# Recognition of a cyanobacterial DUF2605 protein by a nanobody

The target is a DUF2605 domain-containing protein from Cyanophyceae. Its site is largely helical, with an adjoining loop, and mixes nonpolar side chains with a few charged ones. The binder is a 118-residue nanobody.

Target sequence: MVPAEIPNDPELLKTILAPLLDDFSYWFERSLSALKKEQLSFMSPQEQETFMERIQQAQAEVNATKSLFNATGGHAGIEMKVLMPWHQLVRECWGVAQKNRQSKTS

Starting nanobody: EVQLVESGGGLVQPGGSLTLSCAASGFDFGGAVNAWYRQAPGKKRELVAGVINEDLTIYMDSVKGRFTISRDNAKNSVYLQMNSLRAEDTAVYYCAAAKLKDGDFEYWGQGTLVTVSS

Co-folded model of the target and the binder:
């Protein structure tokens, strides 16, 4: 589960980094799967395509980072500023999913 | 044909500095994952530093603060600035590249030797 805030403590961040990267990858894949199945009523096709492209790029970046981190045997650090764009994008994905659920209740 | 060519290796005293360069032909580093690996005698090849999509860098703990990876897409080159060199940094250094989408480094250079000795 991606926490609401990423820890500022570098030592704490290091201990959760691997599961955090796994969680980013999970949510991006889940979001892309849902977006491939349905055109959202509150986005134009162009807006949705652009959103999906942002998620695809982030997913590729996360997966590459996981591979490099694992190649160091977990003996590497990643700065908070590197993680923040992915964390923000996951929150956007959650917000979009929530808005879609609300658009279907009447 | 893809070629990665390293340069900049040499003999340096402890505490010294070197800049390694890797230039590519036949492969565009823009949008790629680039890395520097090293292999010391009798040891496994290990990742030293990586760069993903311009701003995203990762370093093994033992070199962080001493080494800096950078990429110049206009020159299709990746660099490793090595400062405060130690004897344990002695190794053959390899440049590697992959497309961001691919899981494994597909392209490797021939290596450049760095020797840190007094």
């Amino acid at each position: 589960m991606v926490p609401a805030e990423i820890p500022n403590d570098p030592e704490l961040l290091k201990t959760i980094l691997a599961p955090l990267l796994d969680d980013f990858s999970y949510w991006f894949e889940r979001s892309l799967s849902a977006l491939k199945k349905e055109q959202l009523s509150f986005m134009s096709p162009q807006e949705q395509e652009t959103f999906m492209e942002r998620i695809q790029q982030a997913q590729a970046e996360v997966n590459a980072t996981k591979s490099l981190f694992n190649a160091t045997g977990g003996h590497a650090g990643i700065e908070m500023k590197v993680l923040m764009p992915w964390h923000q994008l996951v929150r956007e994905c959650w917000g979009v999913a929530q808005k879609n659920r609300q658009s279907k209740t009447s | 044909e893809v070629q990665l060519v390293e340069s900049g290796g040499g003999l340096v005293q402890p505490g010294g500095s070197l800049t390694l360069s890797c230039a590519a032909s036949g492969f565009d580093f823009g949008g790629a994952v680039n890395a520097w690996y090293r292999q010391a005698p009798g040891k496994k090849r290990e990742l030293v530093a990586g760069v993903i999509n311009e701003d995203l860098t990762i370093y093994m703990d033992s070199v962080k603060g001493r080494f800096t990876i950078s990429r110049d897409n206009a020159k299709n080159s990746v660099y490793l600035q090595m400062n405060s060199l130690r004897a344990e940094d002695t190794a053959v250094y390899y440049c590697a590249a992959a497309k961001l989408k691919d899981g494994d480094f597909e392209y490797w250079g021939q290596g450049t030797l760095v020797t840190v000795s007094s």

Numbering runs sequentially along each chain and follows no antibody scheme. All structures and binding effects described here are computed, and none is measured.

At the start, the binder's CDR2 lays I52 against target E61, A64, T65 and L68, L56 against V82 and W86, and I58 against L68, F69, A76 and I78. Binder N53 hydrogen-bonds to target E61. From CDR3, L100 meets target A60 and E61, and F105 meets L68. In the framework, L47 covers target L68, A71 and T72, while D61 forms a salt bridge with target K14 and a backbone hydrogen bond with H75.

## Round 1: I52→L and F105→Y

With I52→L and F105→Y, the nanobody is far inferior to the start by the score. No reliable complex emerges, so new contacts cannot be read. Both original residues touch target L68. Moving the branch point at 52 or adding a hydroxyl at 105 could disturb that nonpolar fit.

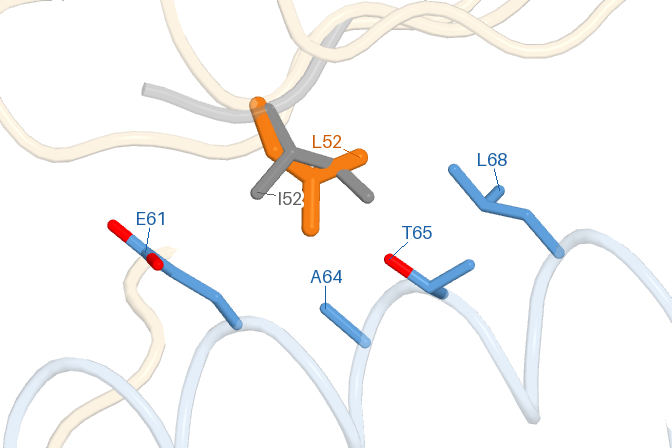
I52→L, overlaid on the earlier pose, with the old side chain gray, the new one orange and target E61, A64, T65 and L68 blue. The close-ups each come from a single predicted structure, whose polar contacts are dashed; a bond that most other predictions lack is treated as absent in the text.

## Round 2: I58→H and L100→T

Pairing I58→H with L100→T is also far inferior, and leaves the binding mode uncertain. Polar histidine plausibly suits the hydrophobic patch around target L68, F69 and I78 less well than isoleucine, although threonine at 100 may share the blame.

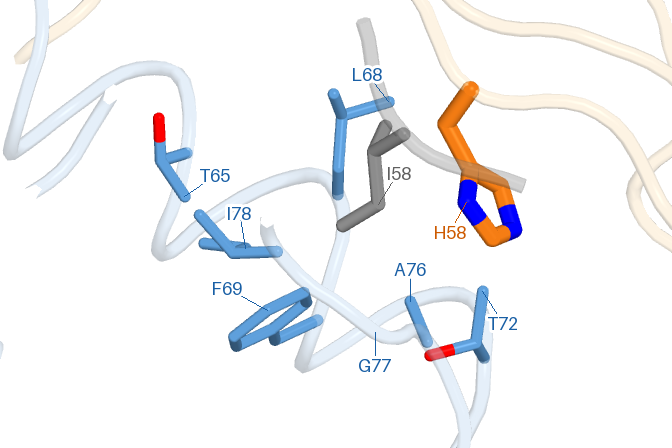
I58→H beside target L68, F69, A76 and I78.

## Round 3: N53→T and L56→I

The substitutions N53→T and L56→I are superior by the score, and both enter the running best. Binder T53 gives up the asparagine's hydrogen bond and only grazes target Q57 and E61. Binder I56 keeps the contacts with target V82 and W86 and adds E61. A side chain branched close to the backbone may fill this space well enough to offset the lost bond, but neither substitution is tested alone.

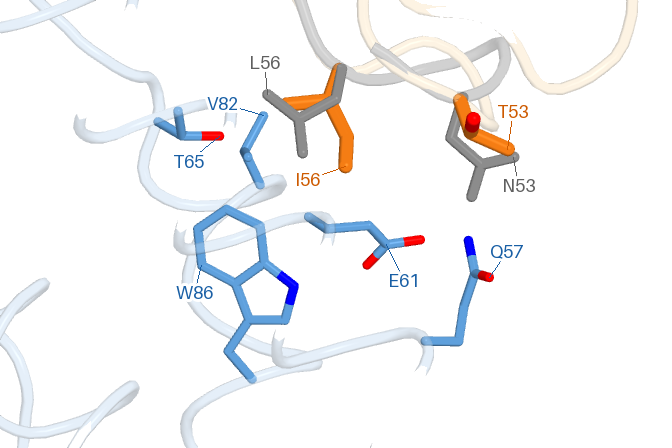
N53→T and L56→I among target Q57, E61, V82 and W86.

## Round 4: I58→V and L100→E

I58→V with L100→E comes out about level with the running best and is not kept. The shorter V58 retains only target L68 of its four partners, and E100 has no lasting contact. Meanwhile, binder K101 gains packing against target A60 and a backbone hydrogen bond with A64, and the backbone of binder D102 bonds to target S67. These CDR3 gains may balance the losses.

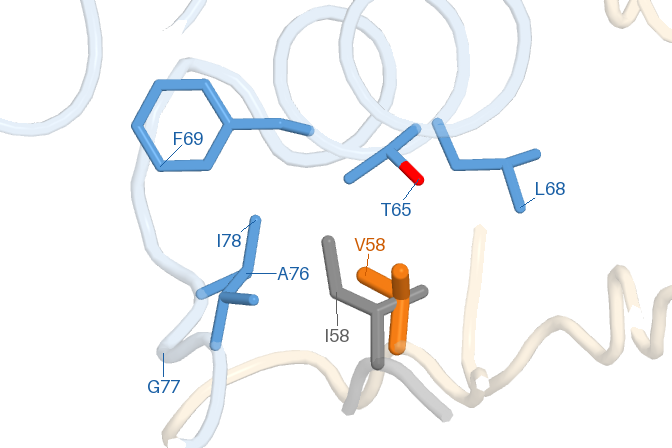
I58→V facing target L68, F69, A76 and I78.

## Round 5: I52→Q and I56→R

By the score, I52→Q with I56→R is far inferior. The variant cannot be placed on the target with confidence. The isoleucines cover target A64, T65 and L68 on one side and E61, V82 and W86 on the other, and longer polar side chains probably match this mostly nonpolar surface poorly.

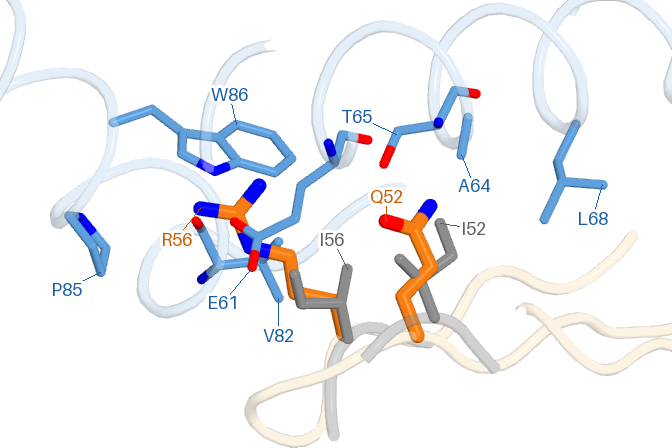
I52→Q and I56→R, overlaid on the earlier pose, near target E61, A64, L68, V82 and W86.

## Round 6: I56→V and L100→F

The variant carrying I56→V and L100→F is far inferior to the running best. Binder V56 still meets target E61 and W86 but loses V82, while F100 touches the same A60 and E61 as leucine. Binder L47 also loses target A71, and new hydrogen bonds from binder Y59 and D61 to the backbone of target G77 do not rescue the design. Valine may be too short at 56, although the bulkier ring at 100 could also shift the fit.

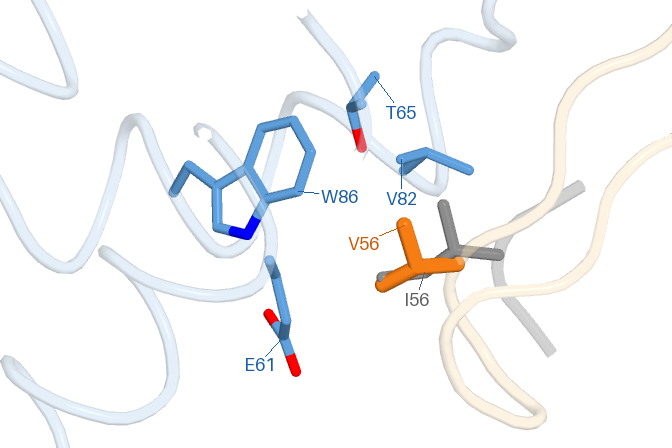
I56→V with target E61, T65, V82 and W86.

## Round 7: D55→R and L100→E

D55→R and L100→E leave the score essentially unchanged, and neither is carried forward. Where binder D55 has no stable partner, R55 forms a salt bridge with target E61. Binder E100, however, gives up leucine's packing against target A60 and E61. A favorable charge pair may be cancelling the cost of lost packing.

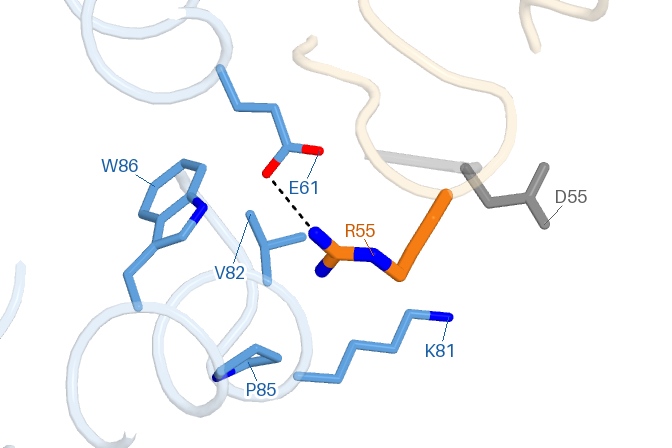
D55→R near target E61, K81, V82, P85 and W86.

## Round 8: Y59→R and F105→M

The combination of Y59→R and F105→M roughly ties with the running best, which stands. Binder Y59 only skims the target loop from H75 to G77, whereas R59 hydrogen-bonds to G77. That bond joins two backbones and does not use arginine's charge. Binder M105 keeps just a trace of phenylalanine's contact with target L68, so the two changes may be minor or offsetting.

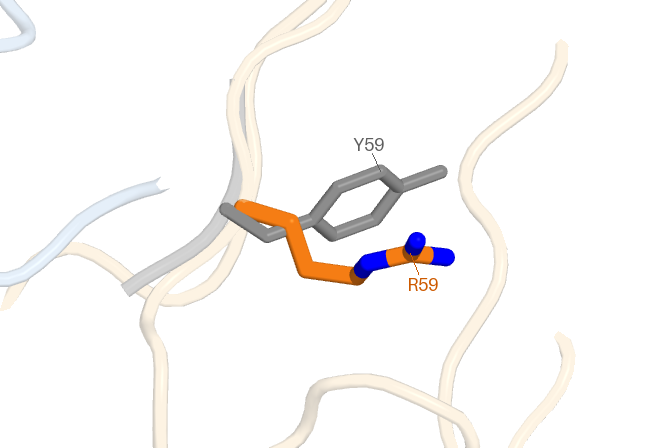
Y59→R, with no target residue near enough to be drawn.

## Round 9: F29→V and F105→L

F29→V with F105→L is neither superior nor inferior by the score, and is set aside. Position 29, in CDR1, has no persistent target contact with either side chain. Binder L105 only brushes target L68, which suggests, together with the previous round, that the aromatic contact from 105 contributes modestly.

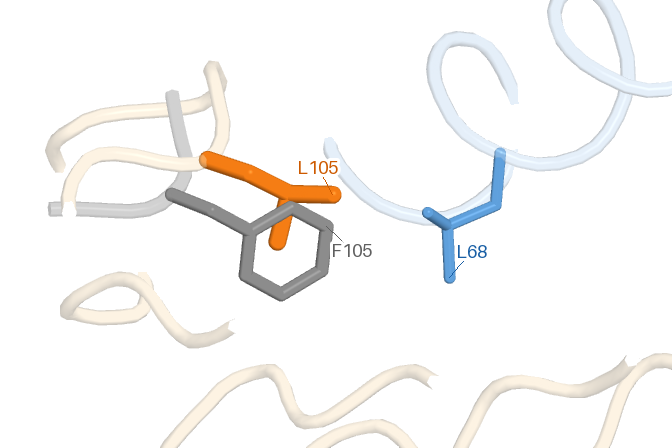
F105→L next to target L68.

## Round 10: I52→L and L100→K

Introducing I52→L and L100→K gives a far inferior design. No dependable pose shows what becomes of the packing on target A64, T65 and L68, or on A60 and E61. Leucine at 52 has now accompanied a large drop with two different partners. This hints that shape matters there as well as hydrophobicity, though it does not clear the lysine.

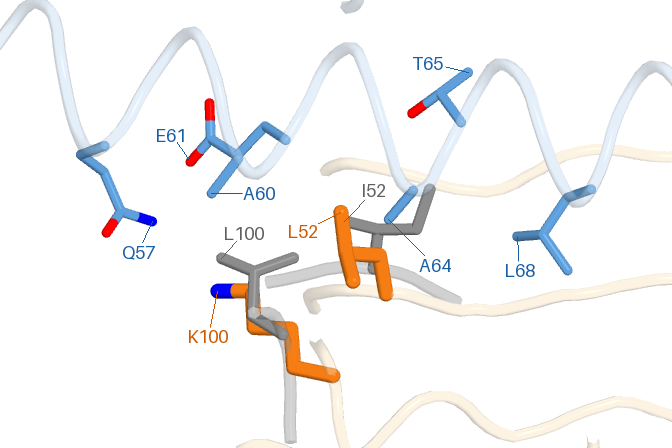
I52→L and L100→K with target A60, E61, A64, T65 and L68.

## Round 11: T53→V and I56→V

Together, T53→V and I56→V are far inferior by the score, and the complex is too uncertain to interpret. Valine at 53 replaces a hydroxyl near target E61 with a methyl group. Valine at 56 repeats the shortening that earlier went with the loss of target V82. Either could be responsible.

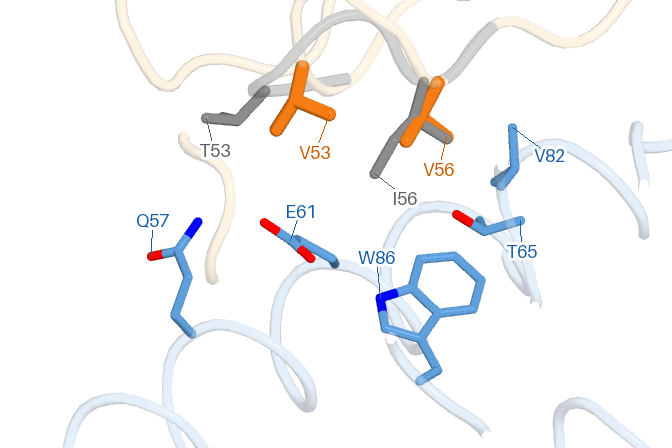
T53→V and I56→V near target Q57, E61, V82 and W86.

## Round 12: I56→H and Y59→H

The double substitution I56→H and Y59→H proves far inferior, again without a trustworthy pose. Binder Y59 makes little contact and has already tolerated arginine. Suspicion therefore falls more on 56, where a flat, polar ring replaces an aliphatic group lying against target V82 and W86.

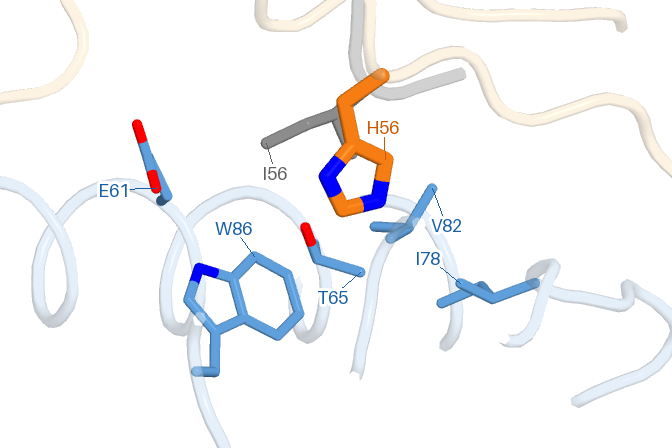
I56→H, overlaid on the earlier pose, among target E61, T65, I78, V82 and W86.

## Round 13: I52→V and D55→R

With I52→V and D55→R, the design is superior by the score and becomes the running best. Binder V52 rests on target E61 and A64, in place of isoleucine's A64, T65 and L68. Unlike leucine or glutamine, valine preserves the branch next to the backbone.

Binder R55 only lightly touches target K81 and V82 here, without the salt bridge of round 7, so the contacts do not readily explain the gain. Replacing a negative charge with a positive one near target E61 may help, but the credit belongs to the pair.

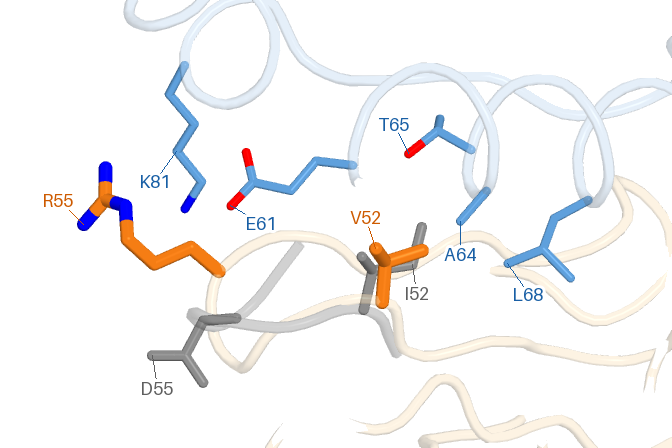
I52→V and D55→R with target E61, A64, T65, L68 and K81.

## Round 14: A32→G and D104→N

A32→G and D104→N yield a superior design, and both join the running best. Neither position holds a stable target contact before or after. Elsewhere, binder T53 gains a hydrogen bond to target E61, and binder K101 packs against target A60. In this design, binder R55 also forms a salt bridge with target E61, bonds to the backbone of V82 and lies against P85. The benefit seems indirect, perhaps because a more flexible CDR1 or a less acidic CDR3 lets the loops settle differently.

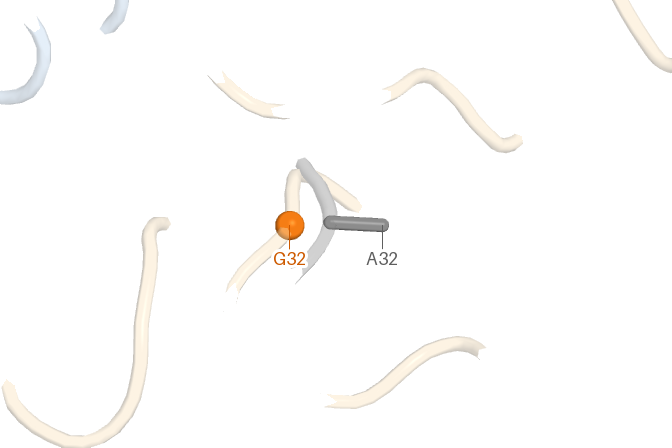
A32→G, with no target residue close enough to appear.

## Round 15: T53→H and I56→G

Against the running best, T53→H with I56→G is far inferior. Binder H53 keeps the hydrogen bond to target E61, adds one to the backbone of V82, and reaches V82, P85 and W86. Yet G56, lacking a side chain, scarcely meets target K81 and V82. Binder R55 loses its salt bridge and hydrogen bond, and binder V33 takes over target A64 from V52. The histidine's new contacts apparently cannot replace the arrangement built around I56.

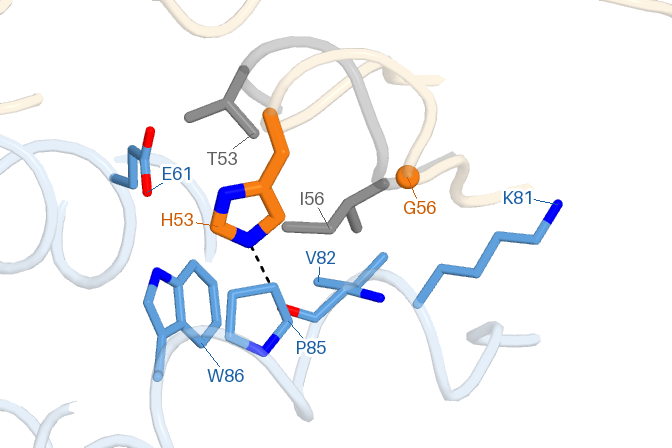
T53→H and I56→G, with the old binder overlaid on the new pose, near target E61, V82, P85 and W86.

## Round 16: R55→A and I56→L

R55→A combined with I56→L is far inferior by the score and is discarded. Alanine loses all of arginine's interactions with target E61, V82 and P85. Leucine still covers target V82 and W86 but trades E61 for T65, and binder T53 loses its hydrogen bond to E61. The likeliest cost is this broad retreat from the target's glutamate.

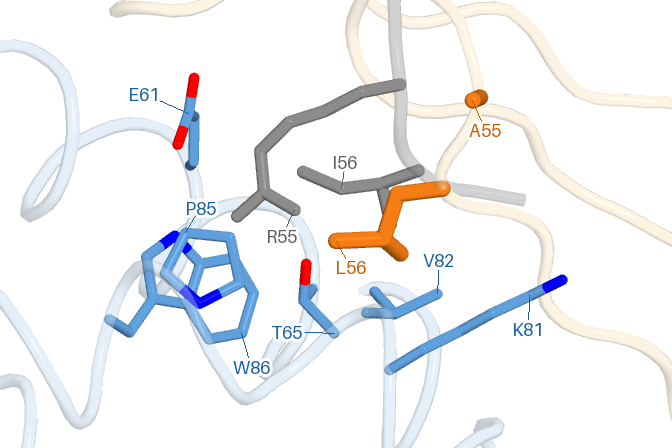
R55→A and I56→L beside target E61, T65, V82, P85 and W86.

## The resulting design

The best design overall is that of round 14, which is far superior to the start by the score and has a confidently predicted interface. It carries A32→G, I52→V, N53→T, D55→R, L56→I and D104→N.

Final nanobody: EVQLVESGGGLVQPGGSLTLSCAASGFDFGGGVNAWYRQAPGKKRELVAGVVTERITIYMDSVKGRFTISRDNAKNSVYLQMNSLRAEDTAVYYCAAAKLKDGNFEYWGQGTLVTVSS

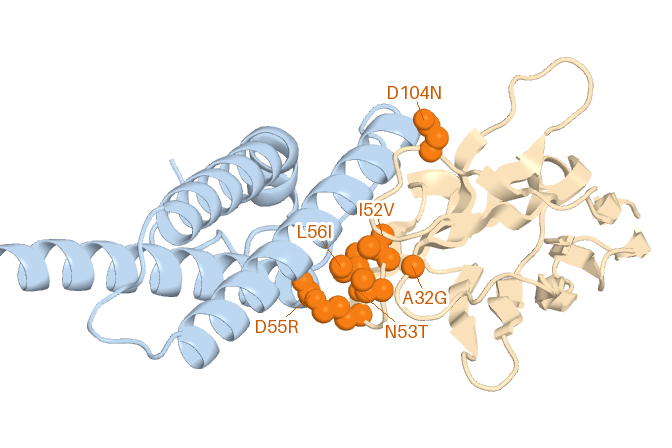
The whole final complex, with the target pale blue, the binder pale orange and the side chains that differ from the start as orange spheres.

## What this target wants from a binder

The predictions favor an interface led by CDR2, with compact aliphatic side chains branched near the backbone: valine at 52 against target A64, isoleucine at 56 across E61, V82 and W86, and isoleucine at 58 over L68, F69, A76 and I78. They also favor polar partners for target E61, supplied by threonine at 53 and arginine at 55. Binder L47 and D61 extend the modelled interface, although neither is varied. Glycine at 32 and asparagine at 104 are favored as a pair, without direct contact.

Binder positions 29, 59 and 105 tolerate some change, as does 100, where glutamate appears in two level variants. Predicted binding falls sharply in variants with leucine or glutamine at 52, histidine at 58, or any tested replacement of I56. Because every substitution comes with a partner, these warnings are inferences, but the predictions favor preserving the shape of the nonpolar contacts while keeping target E61 engaged.